Redesigning an antibody Fv against a type III secretion system chaperone

The target was a type III secretion system chaperone from Chlamydiota: MLKRFFEQLSKEMGLAKPLVSNEEGSYSLFLESDLEISLRENAESGITLFTVVAPLPAGKNEEYMLMLMTANLLGRETGGCALGLDKAGKNVTLTTFLSEELNYKQFHEALESFANYTDSWREETTEFIQGATA

The starting Fv, numbered sequentially along each chain: VH: EVQLLQSGAELVRPGALVKLSCKASGFGSGIRRLHWVKQRPEQGLEWFGWINLINGRTIYDPKFQGKASITADTSSNTAYLQLSSLTSEDTAVYYCAGTTRLDLTRLYWGQGTSVTVSS VL: DVLMTQTPLSLPVSLGDQASISCRSSQSLLNSNGYNFLEWYLQKPGQSPKLLIYKGSNRASGVPDRFSGSGSGTDFTLKISRVEAEDLGVYYCFQSLHEPHTFGGGTKLEIK

Structure prediction before any mutation:
């Protein structure tokens, strides 16, 4: 499923070569050279989208983490994606799961939305570091 | 496919305020940033700024600070440009334009809104 | 602000001629990953601008092969191999790497 979607996406974006696979069934997509999205077919079913949003801000960690937790409420501020931290607690992440029942149009829209929410949370994190967010 | 539909022409008095709209139809949530551009009669294009329709954050050209206010209603995928303290120099066509993340650079332009400031 | 200088300001041509328009920026438009953030637009009378070229040299969807963009960094060129009547109007270059984003002053392509 993911291989077929990626072939069509690569043609639409005008890529000369298929995207790099990091692991069997796992792909990396680079958008505008500033955003890397990891895509993986799950063993059971469906697709996982994953990206690093930003390094966890130094200082004011409690305020920032409260903002992340509140943003996850009902998925409204995350477009249904999950904000989190990596295992080491060093980076803010965004993750979502897509059903294997998606067609390509739905996959493309989900991927676009995922990228836009990543950009949005990068902006929120930059604003927080600059001290504009309470 | 995204289309940008702008509000109708405005005839306004000096000193007044006007609020122009730009509605994204189709897959409007795919718009990464929505830009506003001014074109005075027989003159070139001037960029005002952009808005992120998801988080409402804006960037302005400093030349238009205090003149222009860009806002959005994310529930309707509509951006707004508010112009205040209008003078004859504000007589222009105002365009909105946007792009998607996956199309990389494909811009979608609105049809433009003519604003005429006359005493 | 990044100054975008277009030459010529007016370009009279006969149909079928080749046309060449220059855009020079006061700062490099090449980002750290090797992409040029330079676009070309055509605005016909009474119409919205339409994208012709993005990232310096890529034709937008539906743009005829007679349009080509070239250049890098601070110097960019738009060429039209055989001018047709539908190509007449004002051409703008636009940079989107530096904020505020800025347009060139425009080049009017018109019939002799």
């Amino acid at each position: 499923m993911l291989k077929r979607f990626f072939e069509q996406l690569s043609k639409e974006m005008g890529l000369a070569k298929p995207l790099v696979s990091n692991e069997e069934g796992s792909y990396s997509l680079f958008l505008e050279s500033d955003l890397e999205i990891s895509l993986r077919e799950n063993a059971e079913s469906g697709i996982t989208l994953f990206t690093v949003v930003a390094p966890l801000p130094a200082g004011k960690n409690e305020e920032y983490m409260l903002m992340l937790m509140t943003a996850n409420l009902l998925g409204r501020e995350t477009g249904g994606c999950a904000l989190g931290l990596d295992k080491a607690g060093k980076n803010v992440t965004l993750t979502t799961f897509l059903s294997e029942e998606l067609n390509y149009k739905q996959f493309h829209e989900a991927l676009e939305s995922f990228a836009n929410y990543t950009d949005s949370w990068r902006e929120e994190t930059t604003e927080f570091i600059q001290g504009a967010t309470a | 496919e995204v289309q940008l539909l702008q509000s109708g022409a405005e005839l306004v008095r000096p000193g007044a305020l006007v609020k122009l709209s730009c509605k994204a139809s189709g897959f409007g949530s795919g718009i990464r940033r929505l830009h506003w551009v001014k074109q005075r009669p027989e003159q070139g294009l001037e960029w005002f700024g952009w808005i992120n329709l998801i988080n409402g954050r804006t960037i302005y050209d400093p030349k238009f600070q205090g003149k222009a206010s860009i806002t959005a209603d994310t529930s309707s995928n509509t951006a707004y440009l508010q112009l205040s303290s209008l003078t004859s120099e504000d007589t222009a066509v105002y365009y909105c334009a946007g792009t998607t993340r996956l199309d990389l650079t494909r811009l979608y332009w609105g049809q433009g809104t003519s604003v005429t400031v006359s005493s | 602000d990044v100054l975008m200088t277009q030459t010529p300001l007016s370009l009279p041509v006969s149909l079928g001629d080749q046309a060449s328009i220059s855009c020079r920026s006061s700062q490099s438009l090449l980002n750290s990953n090797g992409y040029n953030f330079l676009e070309w637009y055509l605005q016909k009378p009474g119409q919205s601008p339409k994208l012709l070229i993005y990232k310096g040299s890529n034709r937008a969807s539906g743009v005829p092969d007679r349009f080509s963009g070239s250049g890098s960094g601070t110097d960019f060129t738009l060429k039209i191999s055989r001018v047709e009547a539908e190509d007449l109007g004002v051409y703008y270059c636009f940079q989107s790497l530096h904020e505020p984003h800025t347009f060139g002053g425009g080049t009017k392509l018109e019939i002799k």

All structures, and every verdict on whether a change helped or hurt binding, were computed rather than measured.

Round 1 put glutamate in place of heavy-chain Leu102, and the predicted effect was strongly negative. In CDR-H3, the leucine had nestled against target Leu31, His108, Leu111 and Glu112. The variant could not be placed reliably, probably because a carboxylate is unwelcome among nonpolar side chains and beside another acid.

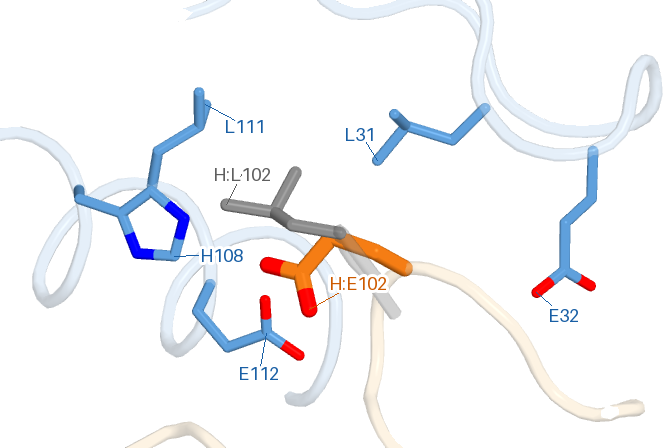
Glutamate at heavy-chain 102, overlaid on the parent's pose near target Leu31, Leu111 and Glu112, with the old side chain gray, the new one orange and target residues blue. In every panel, a dashed line is a polar contact in that particular model; only those that persist from model to model count as bonds in the text.

With threonine in place of heavy-chain Arg57, round 2 ranked about level with the parent. This CDR-H2 arginine had formed salt bridges with target Glu124 and Glu127, whereas threonine made no lasting contact. The pose shifted, bringing heavy-chain Phe27 against target Tyr117, Ser120 and Trp121, which may have offset the loss. The parent was kept.

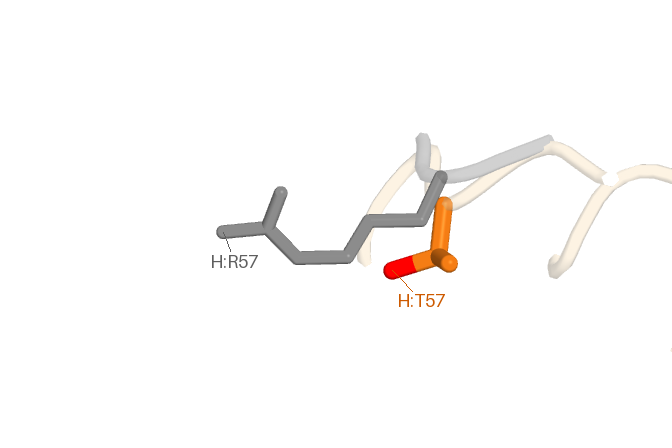
Threonine at heavy-chain 57, with the parent overlaid on the new pose and no target residue near enough to draw.

Round 3 tried tyrosine in place of light-chain Asn33 and left predicted binding essentially unchanged. A hydrogen bond from CDR-L1 to the backbone of target Ser33 gave way to packing on the same residue, apparently an even trade. The change was not retained.

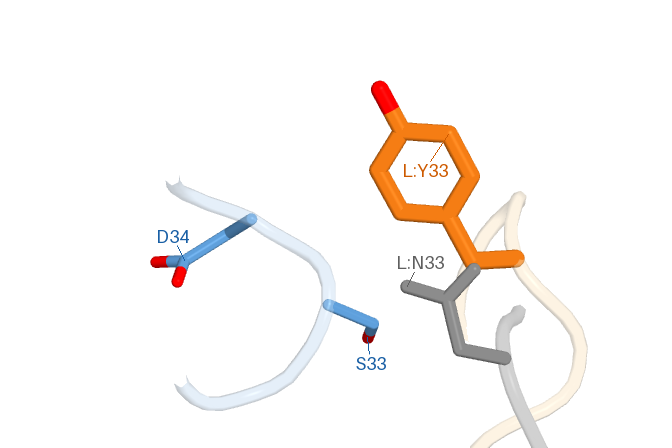
Tyrosine at light-chain 33 beside target Ser33 and Asp34.

Round 4 altered the heavy chain with glutamine in place of Ser29, lysine in place of both Arg33 and Arg101, and tryptophan in place of Leu102. The calculation heavily disfavored the set and yielded no dependable pose. The arginines had paired with target acids, Arg33 with Glu123 and Arg101 with Glu32, Asp34 and Asp119. Tryptophan may have overfilled the leucine's site, but no single change could be blamed.

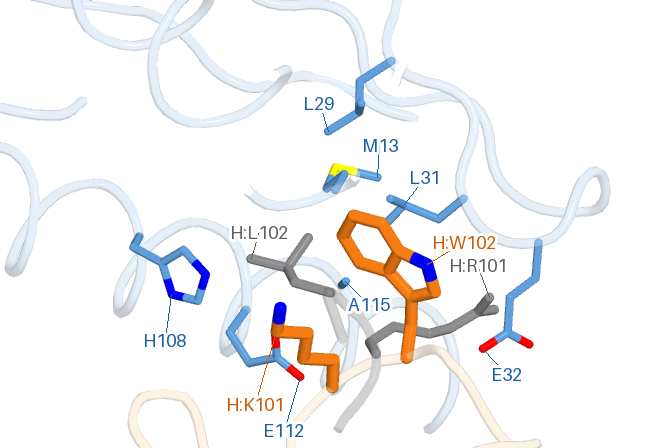
Heavy-chain Trp102 and Lys101, overlaid on the parent's pose near target Leu31, Glu32, His108 and Glu112.

In round 5 the heavy chain received tyrosine in place of Arg32, leucine in place of Ile54 and arginine in place of Leu104. Together they were predicted to strengthen binding, and the variant became the parent. In CDR-H1, Tyr32 exchanged a salt bridge to target Asp119 for a hydrogen bond, and packed on that residue and Asn116. Heavy-chain Arg33 picked up the salt bridge. Leu54 kept isoleucine's contacts with target Asn116, Tyr117 and Ser120, while Arg104 paired with target Glu32, which leucine had only grazed. This round could not apportion the credit.

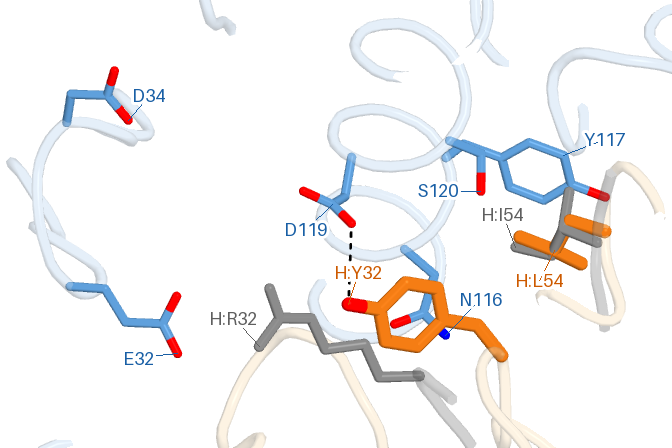
Heavy-chain Leu54 and Tyr32 with target Asn116, Tyr117, Asp119 and Ser120.

Round 6 combined glutamate in place of heavy-chain Trp50, proline in place of heavy-chain Arg101 and histidine in place of light-chain Asn33. It ranked lower. Tryptophan's packing on target Glu123 disappeared, and histidine rested on target Asp34 instead of bonding to the backbone of Glu32 and Ser33. Proline, which has no amide hydrogen, lost the backbone bond to target Asn116 along with arginine's salt bridges. Any of these losses might have contributed.

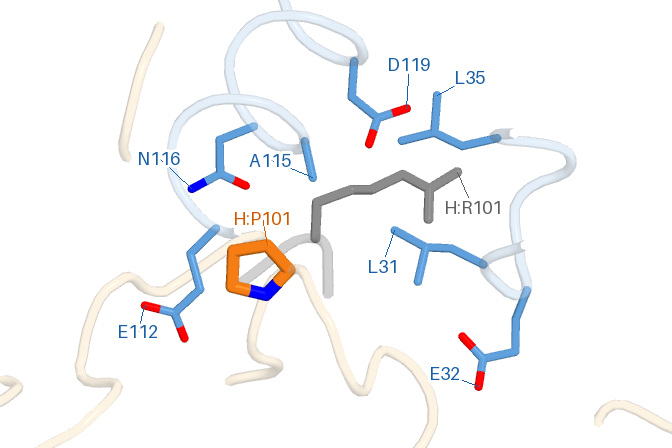
Proline at heavy-chain 101 among target Glu112, Ala115, Asn116 and Asp119.

Round 7 brought proline in place of Gly28, tryptophan in place of Tyr32, methionine in place of Leu54 and histidine in place of Arg57, all on the heavy chain. This variant was predicted to bind worse. Trp32 and Met54 kept their predecessors' contacts, and Pro28 leaned on target Glu109. His57 gave up the salt bridges to target Glu124 and Glu127, though losing them had been tolerated in round 2. Hydrogen bonds from heavy-chain Gly30 and Asn52 also lapsed, so the cause remained unclear.

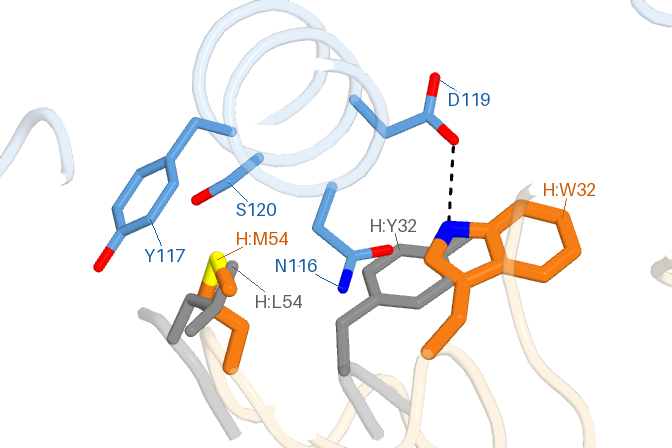
Heavy-chain Trp32 and Met54 against target Asn116, Tyr117, Asp119 and Ser120.

Round 8 tested glutamate in place of heavy-chain Leu102 on the current parent, where it ranked far lower. Leucine's packing on target Leu31, Leu111 and Glu112 gave way to an unresolved pose, supporting the inference that this site resists negative charge.

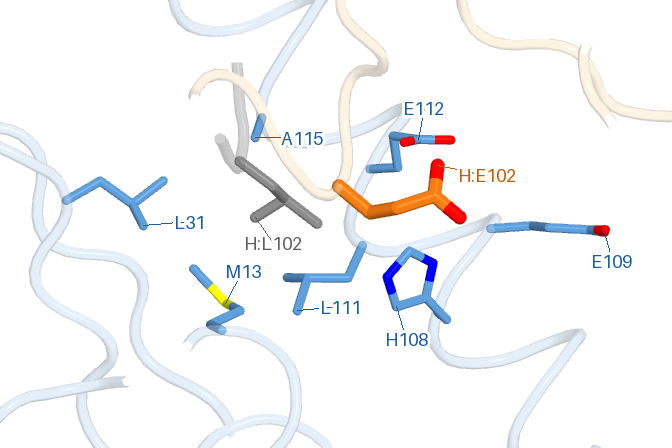
Glutamate at heavy-chain 102, overlaid on the parent's pose near target Met13, Leu31, Leu111 and Glu112.

Alanine in place of heavy-chain Arg101, the only change in round 9, was favored by the calculation and carried forward. Arginine had formed salt bridges with target Glu32 and Asp119, but had also sat close to the like-charged target Arg122. Alanine kept just the packing on target Ala115 and the backbone bond to Asn116, while the backbones of heavy-chain Arg104 and Thr105 gained bonds to target Glu32. Shedding bulk and repulsion may have let CDR-H3 settle, outweighing the lost ion pairs.

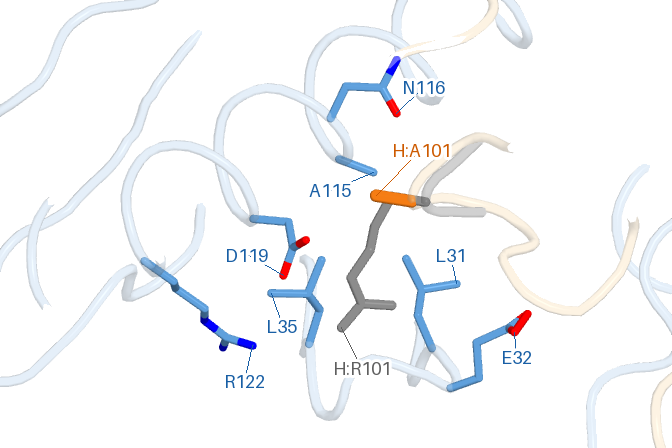
Alanine at heavy-chain 101 with target Glu32, Ala115, Asn116, Asp119 and Arg122.

Round 10 used tyrosine in place of heavy-chain Gly30, leucine in place of heavy-chain Ala101 and leucine in place of light-chain Phe37. These were predicted to weaken binding sharply, and no credible pose emerged. Both heavy-chain residues had bonded to target Asn116 through their backbones, so larger side chains may have crowded that helix. Losing the phenylalanine ring against target Glu32 could also have mattered.

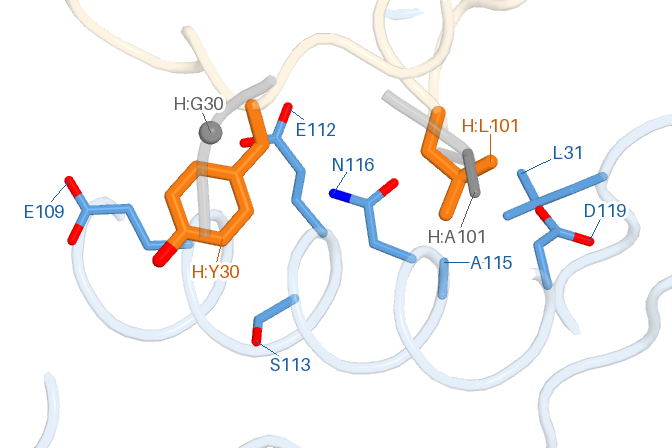
Heavy-chain Leu101 and Tyr30, overlaid on the parent's pose near target Glu112, Ala115 and Asn116.

Round 11 introduced asparagine in place of heavy-chain Gly30, threonine in place of heavy-chain Asp103, asparagine in place of light-chain Tyr35 and alanine in place of light-chain Gly56. The predicted effect was positive, making this the new parent. Asn30 preserved the backbone bond to target Asn116 and added hydrogen bonds to Glu112 and the backbone of Glu109. Thr103 removed a negative charge from beside target Glu32. Asn35 traded tyrosine's packing on target Leu15, Ala16 and Leu31 for a bond to the Glu32 backbone, and position 56 stayed out of steady contact. Added bonding and reduced repulsion were plausible causes, though no change was tested alone.

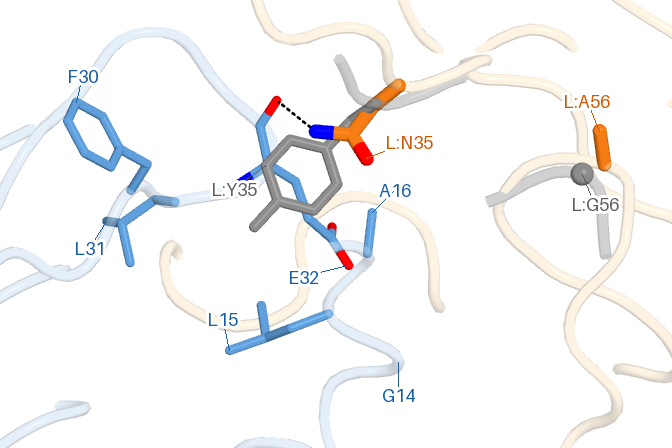
Light-chain Asn35 and Ala56, shown with target Leu15, Ala16, Leu31 and Glu32.

Round 12 had isoleucine in place of Asn52, glutamate in place of Ala101 and valine in place of Leu102 on the heavy chain, plus glutamate in place of light-chain Ser32. It was predicted to bind much worse. Ile52 could not make asparagine's hydrogen bonds to target Ser120 and Glu123, and Glu101 brought a like charge near target Asp119. Val102 still occupied the nonpolar patch, and the new light-chain glutamate found no stable partner. The lost bonds and the repulsion were the likeliest suspects.

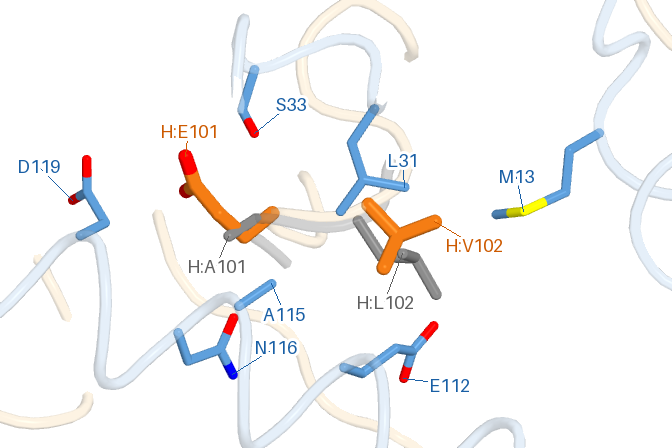
Heavy-chain Val102 and Glu101 among target Met13, Leu31, Glu112 and Asp119.

Round 13 returned to arginine in place of heavy-chain Tyr32, which the calculation disfavored. The salt bridge to target Asp119 reappeared, but tyrosine's packing on Asn116 and Asp119 was lost, as was heavy-chain Arg33's bridge to Asp119. This single reversal suggested that tyrosine had contributed in round 5, perhaps by covering the helix while leaving the acid available to the neighboring arginine.

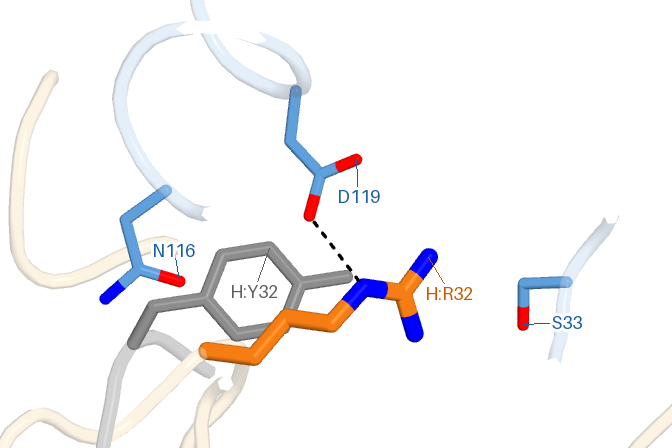
Arginine at heavy-chain 32 near target Asn116 and Asp119, with the parent overlaid on the new pose.

For tyrosine in place of heavy-chain Leu54, in round 14, the predicted effect was roughly neutral. The ring still packed on target Asn116 and Tyr117, and a new hydrogen bond to Asn116 seemed to balance the lost packing on Ser120. Leucine stayed.

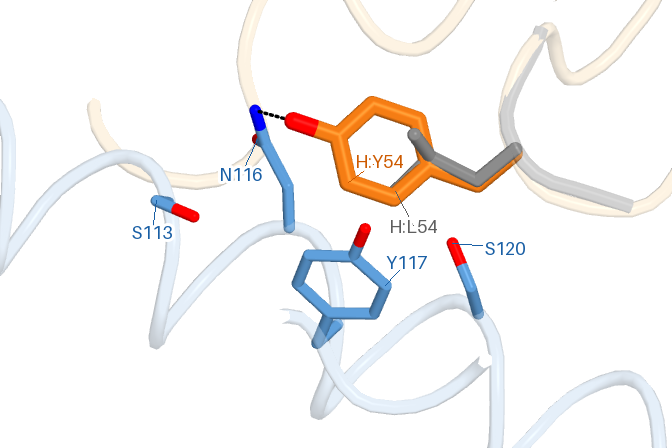
Tyrosine at heavy-chain 54 beside target Ser113, Asn116, Tyr117 and Ser120.

The best design was the round 11 variant, which combined the changes of rounds 5, 9 and 11 and ranked far higher than the start, with a confidently modelled interface: VH: EVQLLQSGAELVRPGALVKLSCKASGFGSNIYRLHWVKQRPEQGLEWFGWINLLNGRTIYDPKFQGKASITADTSSNTAYLQLSSLTSEDTAVYYCAGTTALTRTRLYWGQGTSVTVSS VL: DVLMTQTPLSLPVSLGDQASISCRSSQSLLNSNGNNFLEWYLQKPGQSPKLLIYKASNRASGVPDRFSGSGSGTDFTLKISRVEAEDLGVYYCFQSLHEPHTFGGGTKLEIK

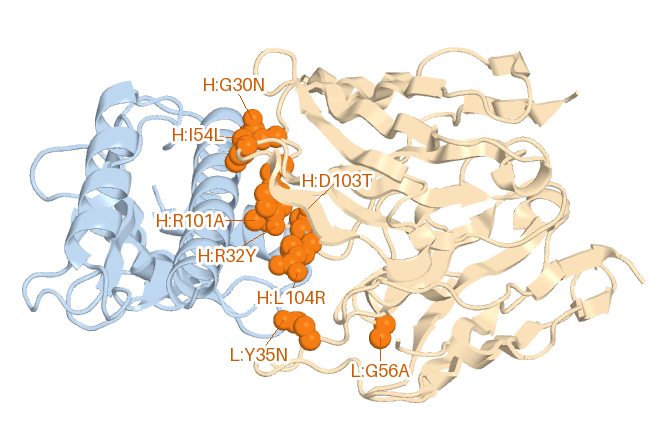
The final complex, with the target pale blue, the binder pale orange and side chains that differ from the start as orange spheres.

Overall, the predictions favored a binder that covered the target's acidic helix from His108 to Glu127 and gripped the loop around Glu32. On the heavy chain, they favored nonpolar leucine at 102, facing target Met13 and Leu111, small alanine at 101, and tyrosine over arginine at 32. The favored design also had hydrogen-bonding asparagines at heavy-chain 30, 52 and 55 and arginines at 33, 104 and 106 near target acids, though their individual worth was not established. Light-chain Asn31, Asn33 and Asn35 bonded to the target loop's backbone, while light-chain Phe37 and Lys55 met target Glu32. Heavy-chain 54 and 57 and light-chain 33 tolerated some substitution.

The calculations argued most clearly against an acid at heavy-chain 102. Less directly, they argued against acids at heavy-chain 50 and 101 and bulky residues at 30, 101 and 102 beyond those of the best design. Even on this acidic surface, a salt bridge did not guarantee better predicted binding: arginine was favored less than alanine at heavy-chain 101 and less than tyrosine at 32.